Fitting a minibinder to an AraC/XylS-type domain

How does a small helical protein cover a surface where greasy side chains sit among charged ones? It has to shield the hydrocarbon from water without crowding it or stranding a charge. That is the problem posed by our target, a bacterial HTH araC/xylS-type domain-containing protein.

Target: MRRWIGSHLSHDLTVPALARRVAVTPRHLTRVFQFDVGLAPGEFVERMRVEHARRLLERTDLAPERIASECGLGSARTLYRLFRDRLGTTPGEYRQRFAGAPA

Starting binder: SSPVEEELLREARELFDKFYAMEVSAEEGNRLFREFLEKIKRESPKYKPAAEAFLEILDEIGGPVSPMNLSTMAAVLIVVLKQ

Backbone model:
Amino acid sequence: MRRWIGSHLSHDLTVPALARRVAVTPRHLTRVFQFDVGLAPGEFVERMRVEHARRLLERTDLAPERIASECGLGSARTLYRLFRDRLGTTPGEYRQRFAGAPA
Amino acid sequence: SSPVEEELLREARELFDKFYAMEVSAEEGNRLFREFLEKIKRESPKYKPAAEAFLEILDEIGGPVSPMNLSTMAAVLIVVLKQ
């Protein structure tokens, strides 16, 4: 288990910041995301954050605040909003149904 | 596009899928991503500067990039490979 948890080593990197570092124009970024991915960059990142949070809920007993931090969500409030909006449930309800249950 | 570029794009999509589904640990994912960036440097003068930039970002972070950030980086790399 990694003991180091903090802002210095686990930064969330934004799609615009990455694109600038690797010399991708905003026009090209938007075009590829719209055409090949079918999602806006922000929507794409949000879906990935939800997927990561789901796995943490299934595999750990971390508190919602810790999960939000691990997923780059900033707060448990955002975690609850995303679960409501994307999955129609709460983090606690999700964990109750899926934690420790193989299939 | 060349056969090399098409193969690199295919591999990038495979890595993205693994990271997105979180089927590898952060440690394994970081190793796989670095290995792929080094392959790009060897095989593609066109994309070598971008691969070097990604490696610099990984070095600046100084520890394993989270699975979420690996997925994000792989998605942007796919955009690069489609230039």

Every structure and outcome here comes from prediction, and none has been measured. Each mutant alters the binder and is compared with the working design, the best one up to that point.

1. What does T to N at position 72 do? Result: the mutant ranks lower and is set aside. In helix 4, T72 rests against the target's L18. Asparagine instead touches target V15 and hydrogen bonds to R47 and the L13 backbone. The binder shifts, losing packing against target M48 and R55, which may outweigh the new bonds.

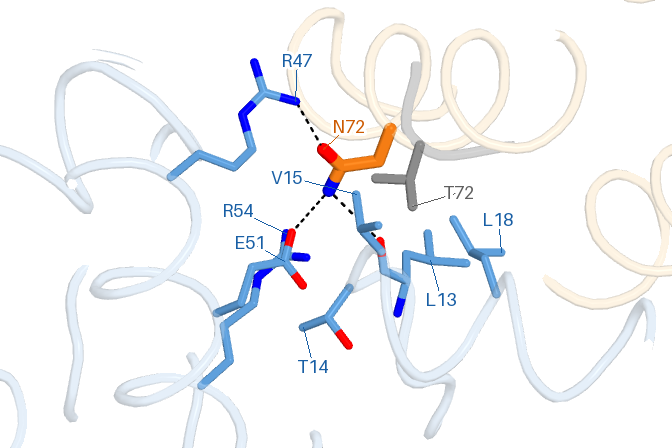
T to N at position 72 near target L13, V15, L18 and R47, with the old side chain gray, the new one orange and target residues blue. In every panel, a dashed line is a polar contact in that particular model; the text counts only contacts that most of the models share.

2. What about E to Q at position 56? Result: computed binding is essentially unchanged, and E56 stays. Either side chain only grazes the target's R21 from helix 3, so the charge here seems to matter little.

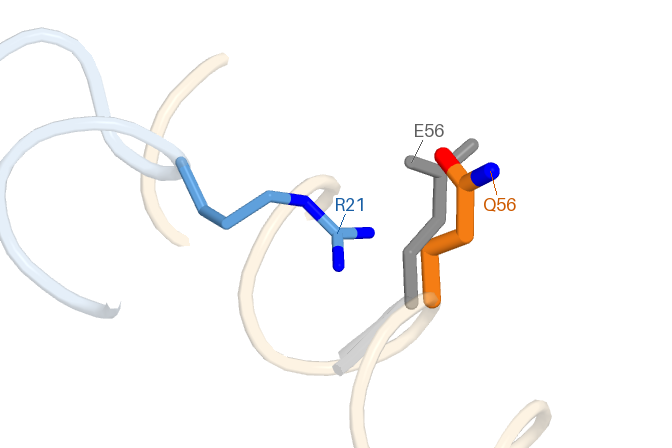
E to Q at position 56, beside target R21.

3. How do P to L at position 67 and N to E at position 69 fare together? Result: the modelled interface improves, and this becomes the working design. Both lie in helix 4. Position 67 still only brushes target H52, but E69 packs against target L9 and L13, where asparagine hardly reached L13. Binder M22 also picks up target L56. Glutamate's reach may help, as may removing a proline from a helix, but the two cannot be separated.

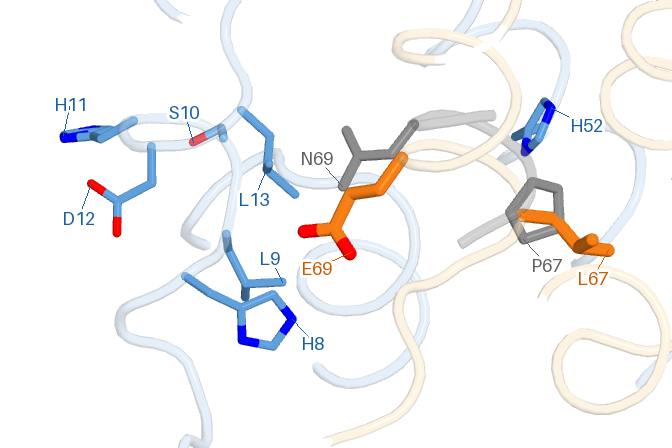
P to L at position 67 and N to E at position 69, with target H8, L9, L13 and H52.

4. What follows from Y to G at position 20 with F to L at position 54? Result: the pair is predicted to destabilize the complex severely and is dropped. From helix 1, Y20 covers target M48 and E51 and makes a backbone hydrogen bond with H52. Glycine offers only a backbone bond to target R55. In helix 3, L54 keeps phenylalanine's contact with target V22. The missing tyrosine ring is a plausible cause, though either mutation could contribute.

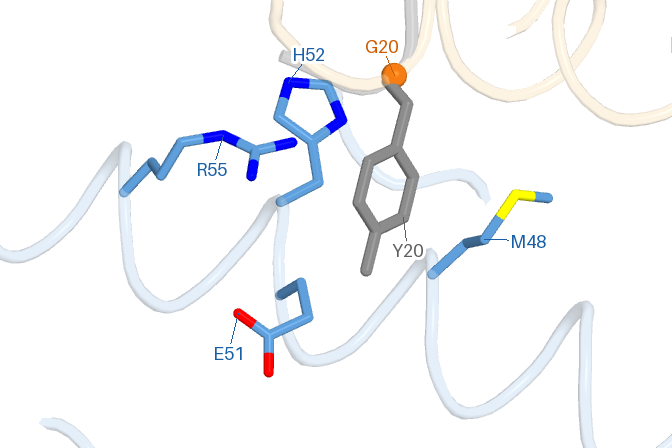
Y to G at position 20, with target M48, E51, H52 and R55.

5. What is the effect of K to A at position 82? Result: computed binding falls steeply, so lysine stays. Near the end of helix 4, K82 forms a salt bridge with target D36, which short, neutral alanine cannot replace. Nearby, binder V79 and V80 lose packing on target H28 and V24, suggesting that the charge pair helps seat this end of the helix.

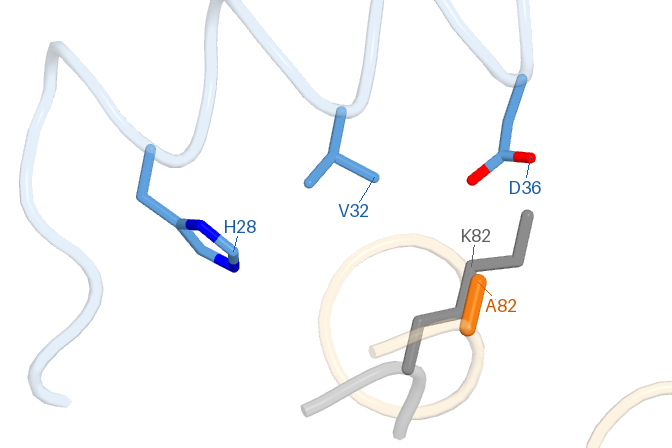
K to A at position 82, with target H28, V32 and D36.

6. How does V to Y at position 79 turn out? Result: it ranks far lower and is discarded. On helix 4, V79 nestles among target H28, L29, V32 and F33. With tyrosine, the complex cannot be placed reliably, so there are no new contacts to read. The ring is probably too large for the space.

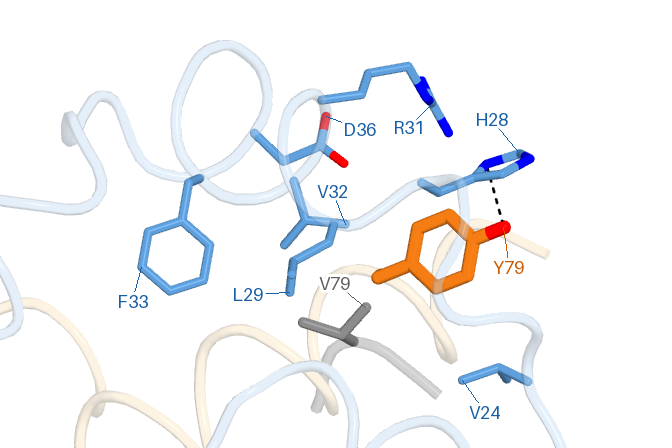
V to Y at position 79, among target H28, L29, V32 and F33.

7. And E to L at position 60 with L to K at position 67? Result: the modelled interface deteriorates sharply, and neither is kept. Leucine removes helix 3's salt bridge to target R21 and makes only glancing contact. K67, like L67, scarcely meets target H52. Packing on target L13, V22 and H28 also slips. The broken charge pair is the likelier explanation, but it is not tested alone.

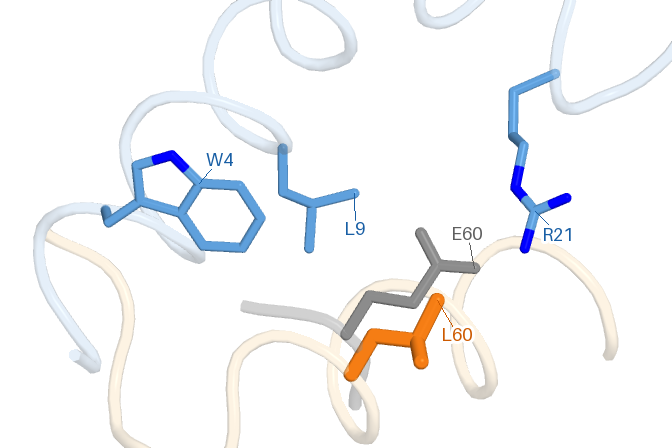
E to L at position 60, near target W4, L9 and R21.

8. What happens with V to A at position 76? Result: a large predicted destabilization, so valine remains. From the middle of helix 4, V76 packs against target V15 and L18. The alanine mutant yields no trustworthy arrangement of the two proteins, perhaps because it leaves a gap in this hydrophobic patch.

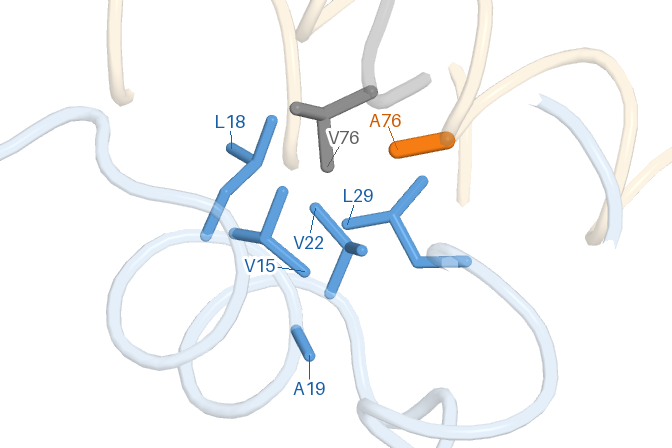
V to A at position 76, with target V15, L18 and L29.

9. Does I to Y at position 61 change things? Result: the ranking holds about level, and I61 is retained. At this helix 3 position, isoleucine touches target H8 and L13, and tyrosine keeps only L13. Binder V65 gains contact with L13 while V80 loses target V24, and the exchanges apparently even out.

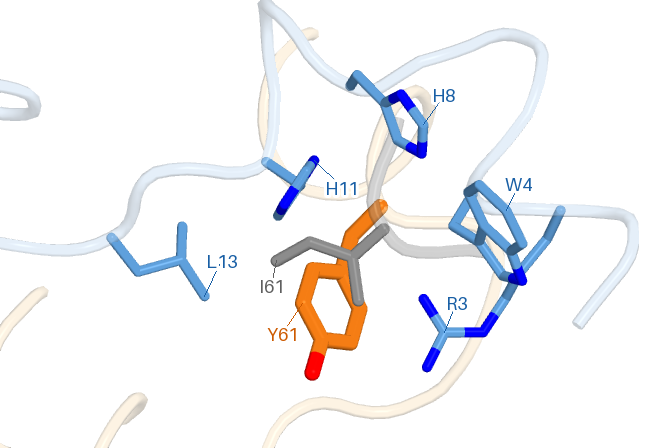
I to Y at position 61, near target H8, H11 and L13.

10. What does V to A at position 79 bring? Result: computed binding goes up, and the mutant becomes the working design. Alanine keeps the backbone hydrogen bond with target H28 and the packing on V32, but gives up valine's other contacts. Meanwhile, binder A75 meets target F33, and binder E60 and I61 engage target H11. A smaller side chain may let the binder settle better, which would also fit the tyrosine result.

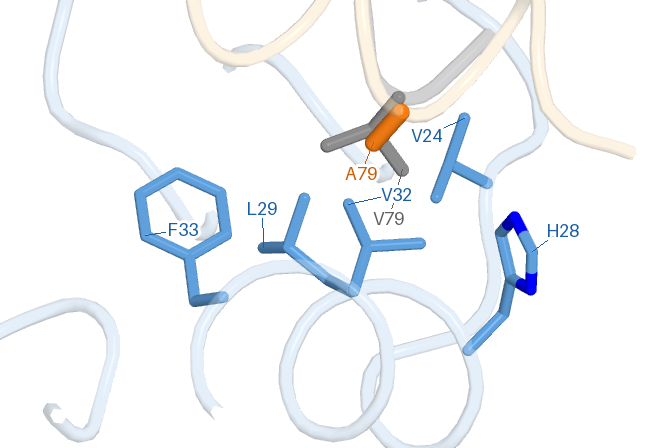
V to A at position 79, with target H28, L29, V32 and F33.

11. How about M to F at position 68? Result: this is predicted to stabilize the complex and is carried forward. Early in helix 4, methionine lies against target M48, R49, H52 and C71. Phenylalanine keeps these, adds V45 and G72, and makes a backbone hydrogen bond with H52. Binder S71 loses its own bond to H52, while S66 packs against target E70. The broad ring seems to fill this pocket more completely.

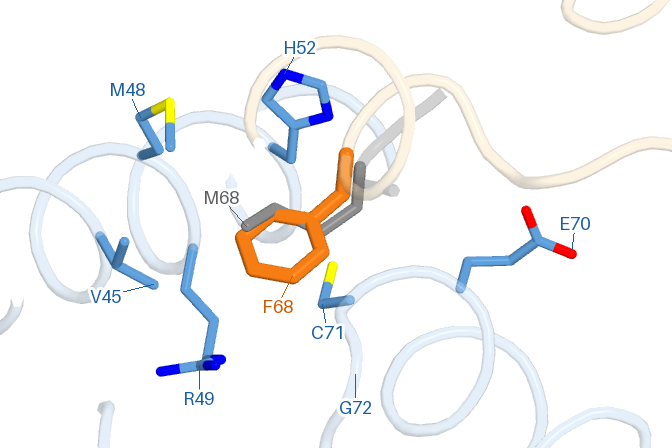
M to F at position 68, among target V45, M48, R49, H52, C71 and G72.

12. What comes of T to I at position 72 with K to A at position 82? Result: the mutant ranks much lower and is abandoned. Isoleucine packs on target M48, which threonine only skims, but A82 loses the salt bridge to target D36 and most of its contact with V32. Since the lysine mutation was very costly alone in mutant 5, it could explain this drop, leaving isoleucine's effect unknown.

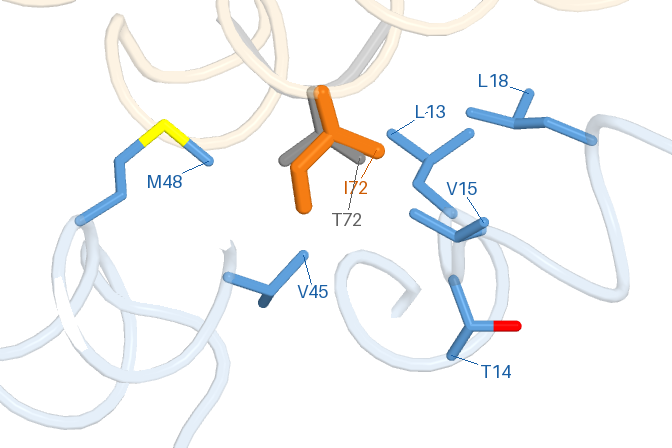
T to I at position 72, near target L13, V15, L18 and M48.

13. What does A to L at position 75 do? Result: the modelled interface is neither better nor worse to any real degree, so alanine stays. Leucine extends this helix 4 contact from target F33 to F44 and M48 as well. The contacts do not explain why the added packing earns nothing.

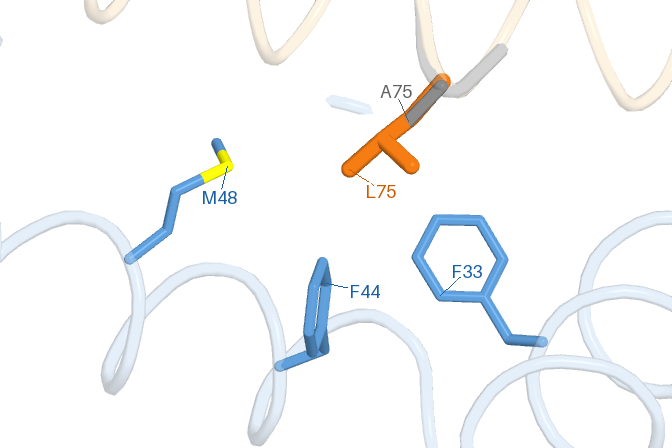
A to L at position 75, with target F33, F44 and M48.

14. How does F to Q at position 68 compare? Result: computed binding drops a long way, and F68 is kept. Of the pocket's residues, glutamine packs only against target R49, and binder S66 loses its hydrogen bond and packing with target E70. A polar amide appears a poor substitute where methionine and phenylalanine both supply nonpolar bulk.

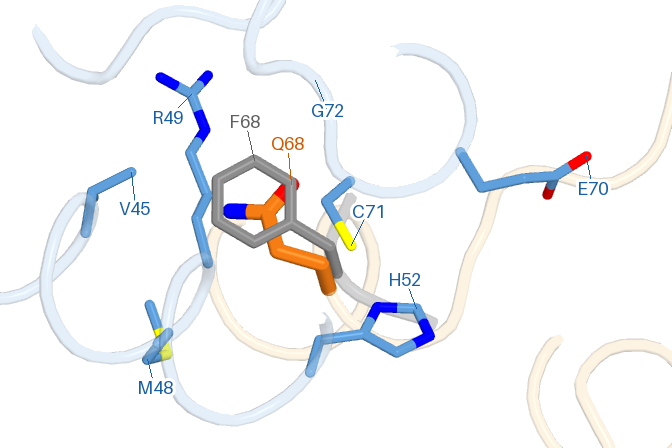
F to Q at position 68, among target V45, M48, R49, H52 and C71.

15. And Y to T at position 20? Result: the modelled interface deteriorates, so tyrosine remains. Like glycine earlier, threonine makes a backbone bond with target R55 and gives up the packing on M48 and E51. Binder S71 regains its bond to target H52, but that seemingly cannot replace the ring.

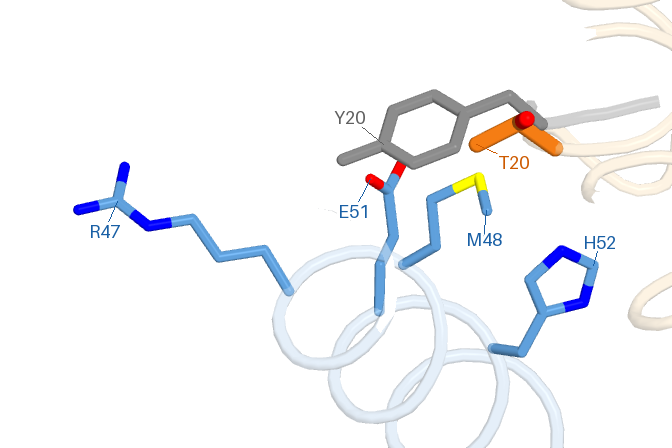
Y to T at position 20, with target M48, E51 and H52.

16. What is the outcome of I to Y at position 57? Result: it ranks far lower and is not adopted. From helix 3, isoleucine packs against target R21, and tyrosine also reaches L13 and L18. However, binder I61 loses target L13, and V76 loses target V15. The ring may gain its contacts by displacing more useful ones.

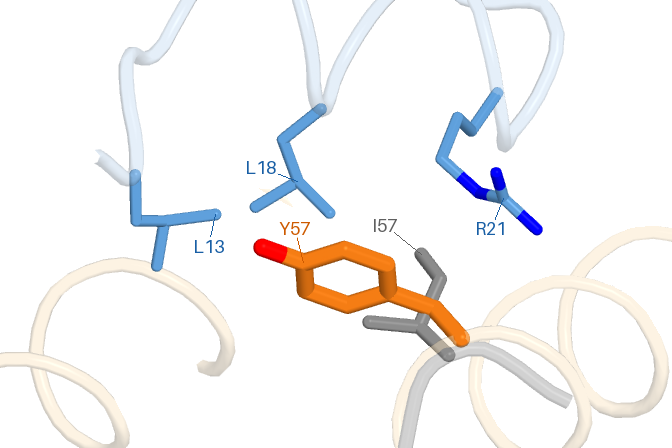
I to Y at position 57, with target L13, L18 and R21.

The best design is mutant 11, which ranks far above the start and has a confidently predicted interface. It carries P to L at position 67, M to F at position 68, N to E at position 69 and V to A at position 79.

Final binder: SSPVEEELLREARELFDKFYAMEVSAEEGNRLFREFLEKIKRESPKYKPAAEAFLEILDEIGGPVSLFELSTMAAVLIAVLKQ

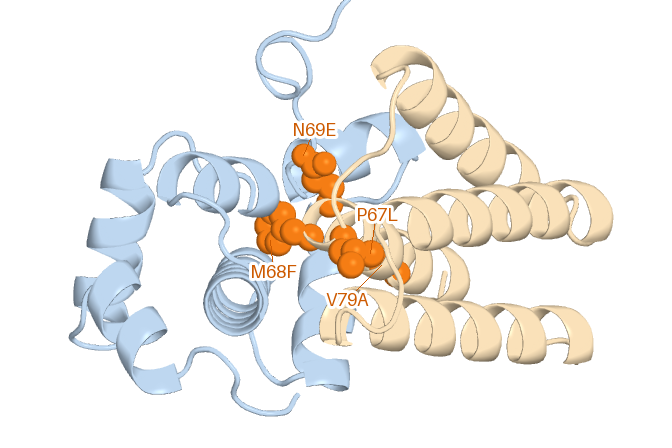
The final complex, with the target pale blue, the binder pale orange and side chains that differ from the start as orange spheres.

So what does this target want? The predictions favor a binder whose helix 4 matches side chain size to each site: phenylalanine at 68 for the pocket around target M48 and H52, valine at 76 against target V15 and L18, and little more than a methyl group at 79. From helix 1, they favor tyrosine at 20, lying over target M48 and E51.

They also favor lysine at 82 to pair with target D36 and, less certainly, glutamate at 60 to pair with target R21. L67 and E69 are supported only as a pair, while positions 56, 61 and 75 tolerate the substitutions tried. Avoid tyrosine at 57 or 79, glutamine at 68, asparagine at 72, and small replacements at 20, 76 or 82. In these models, extra contacts do not by themselves make a better interface.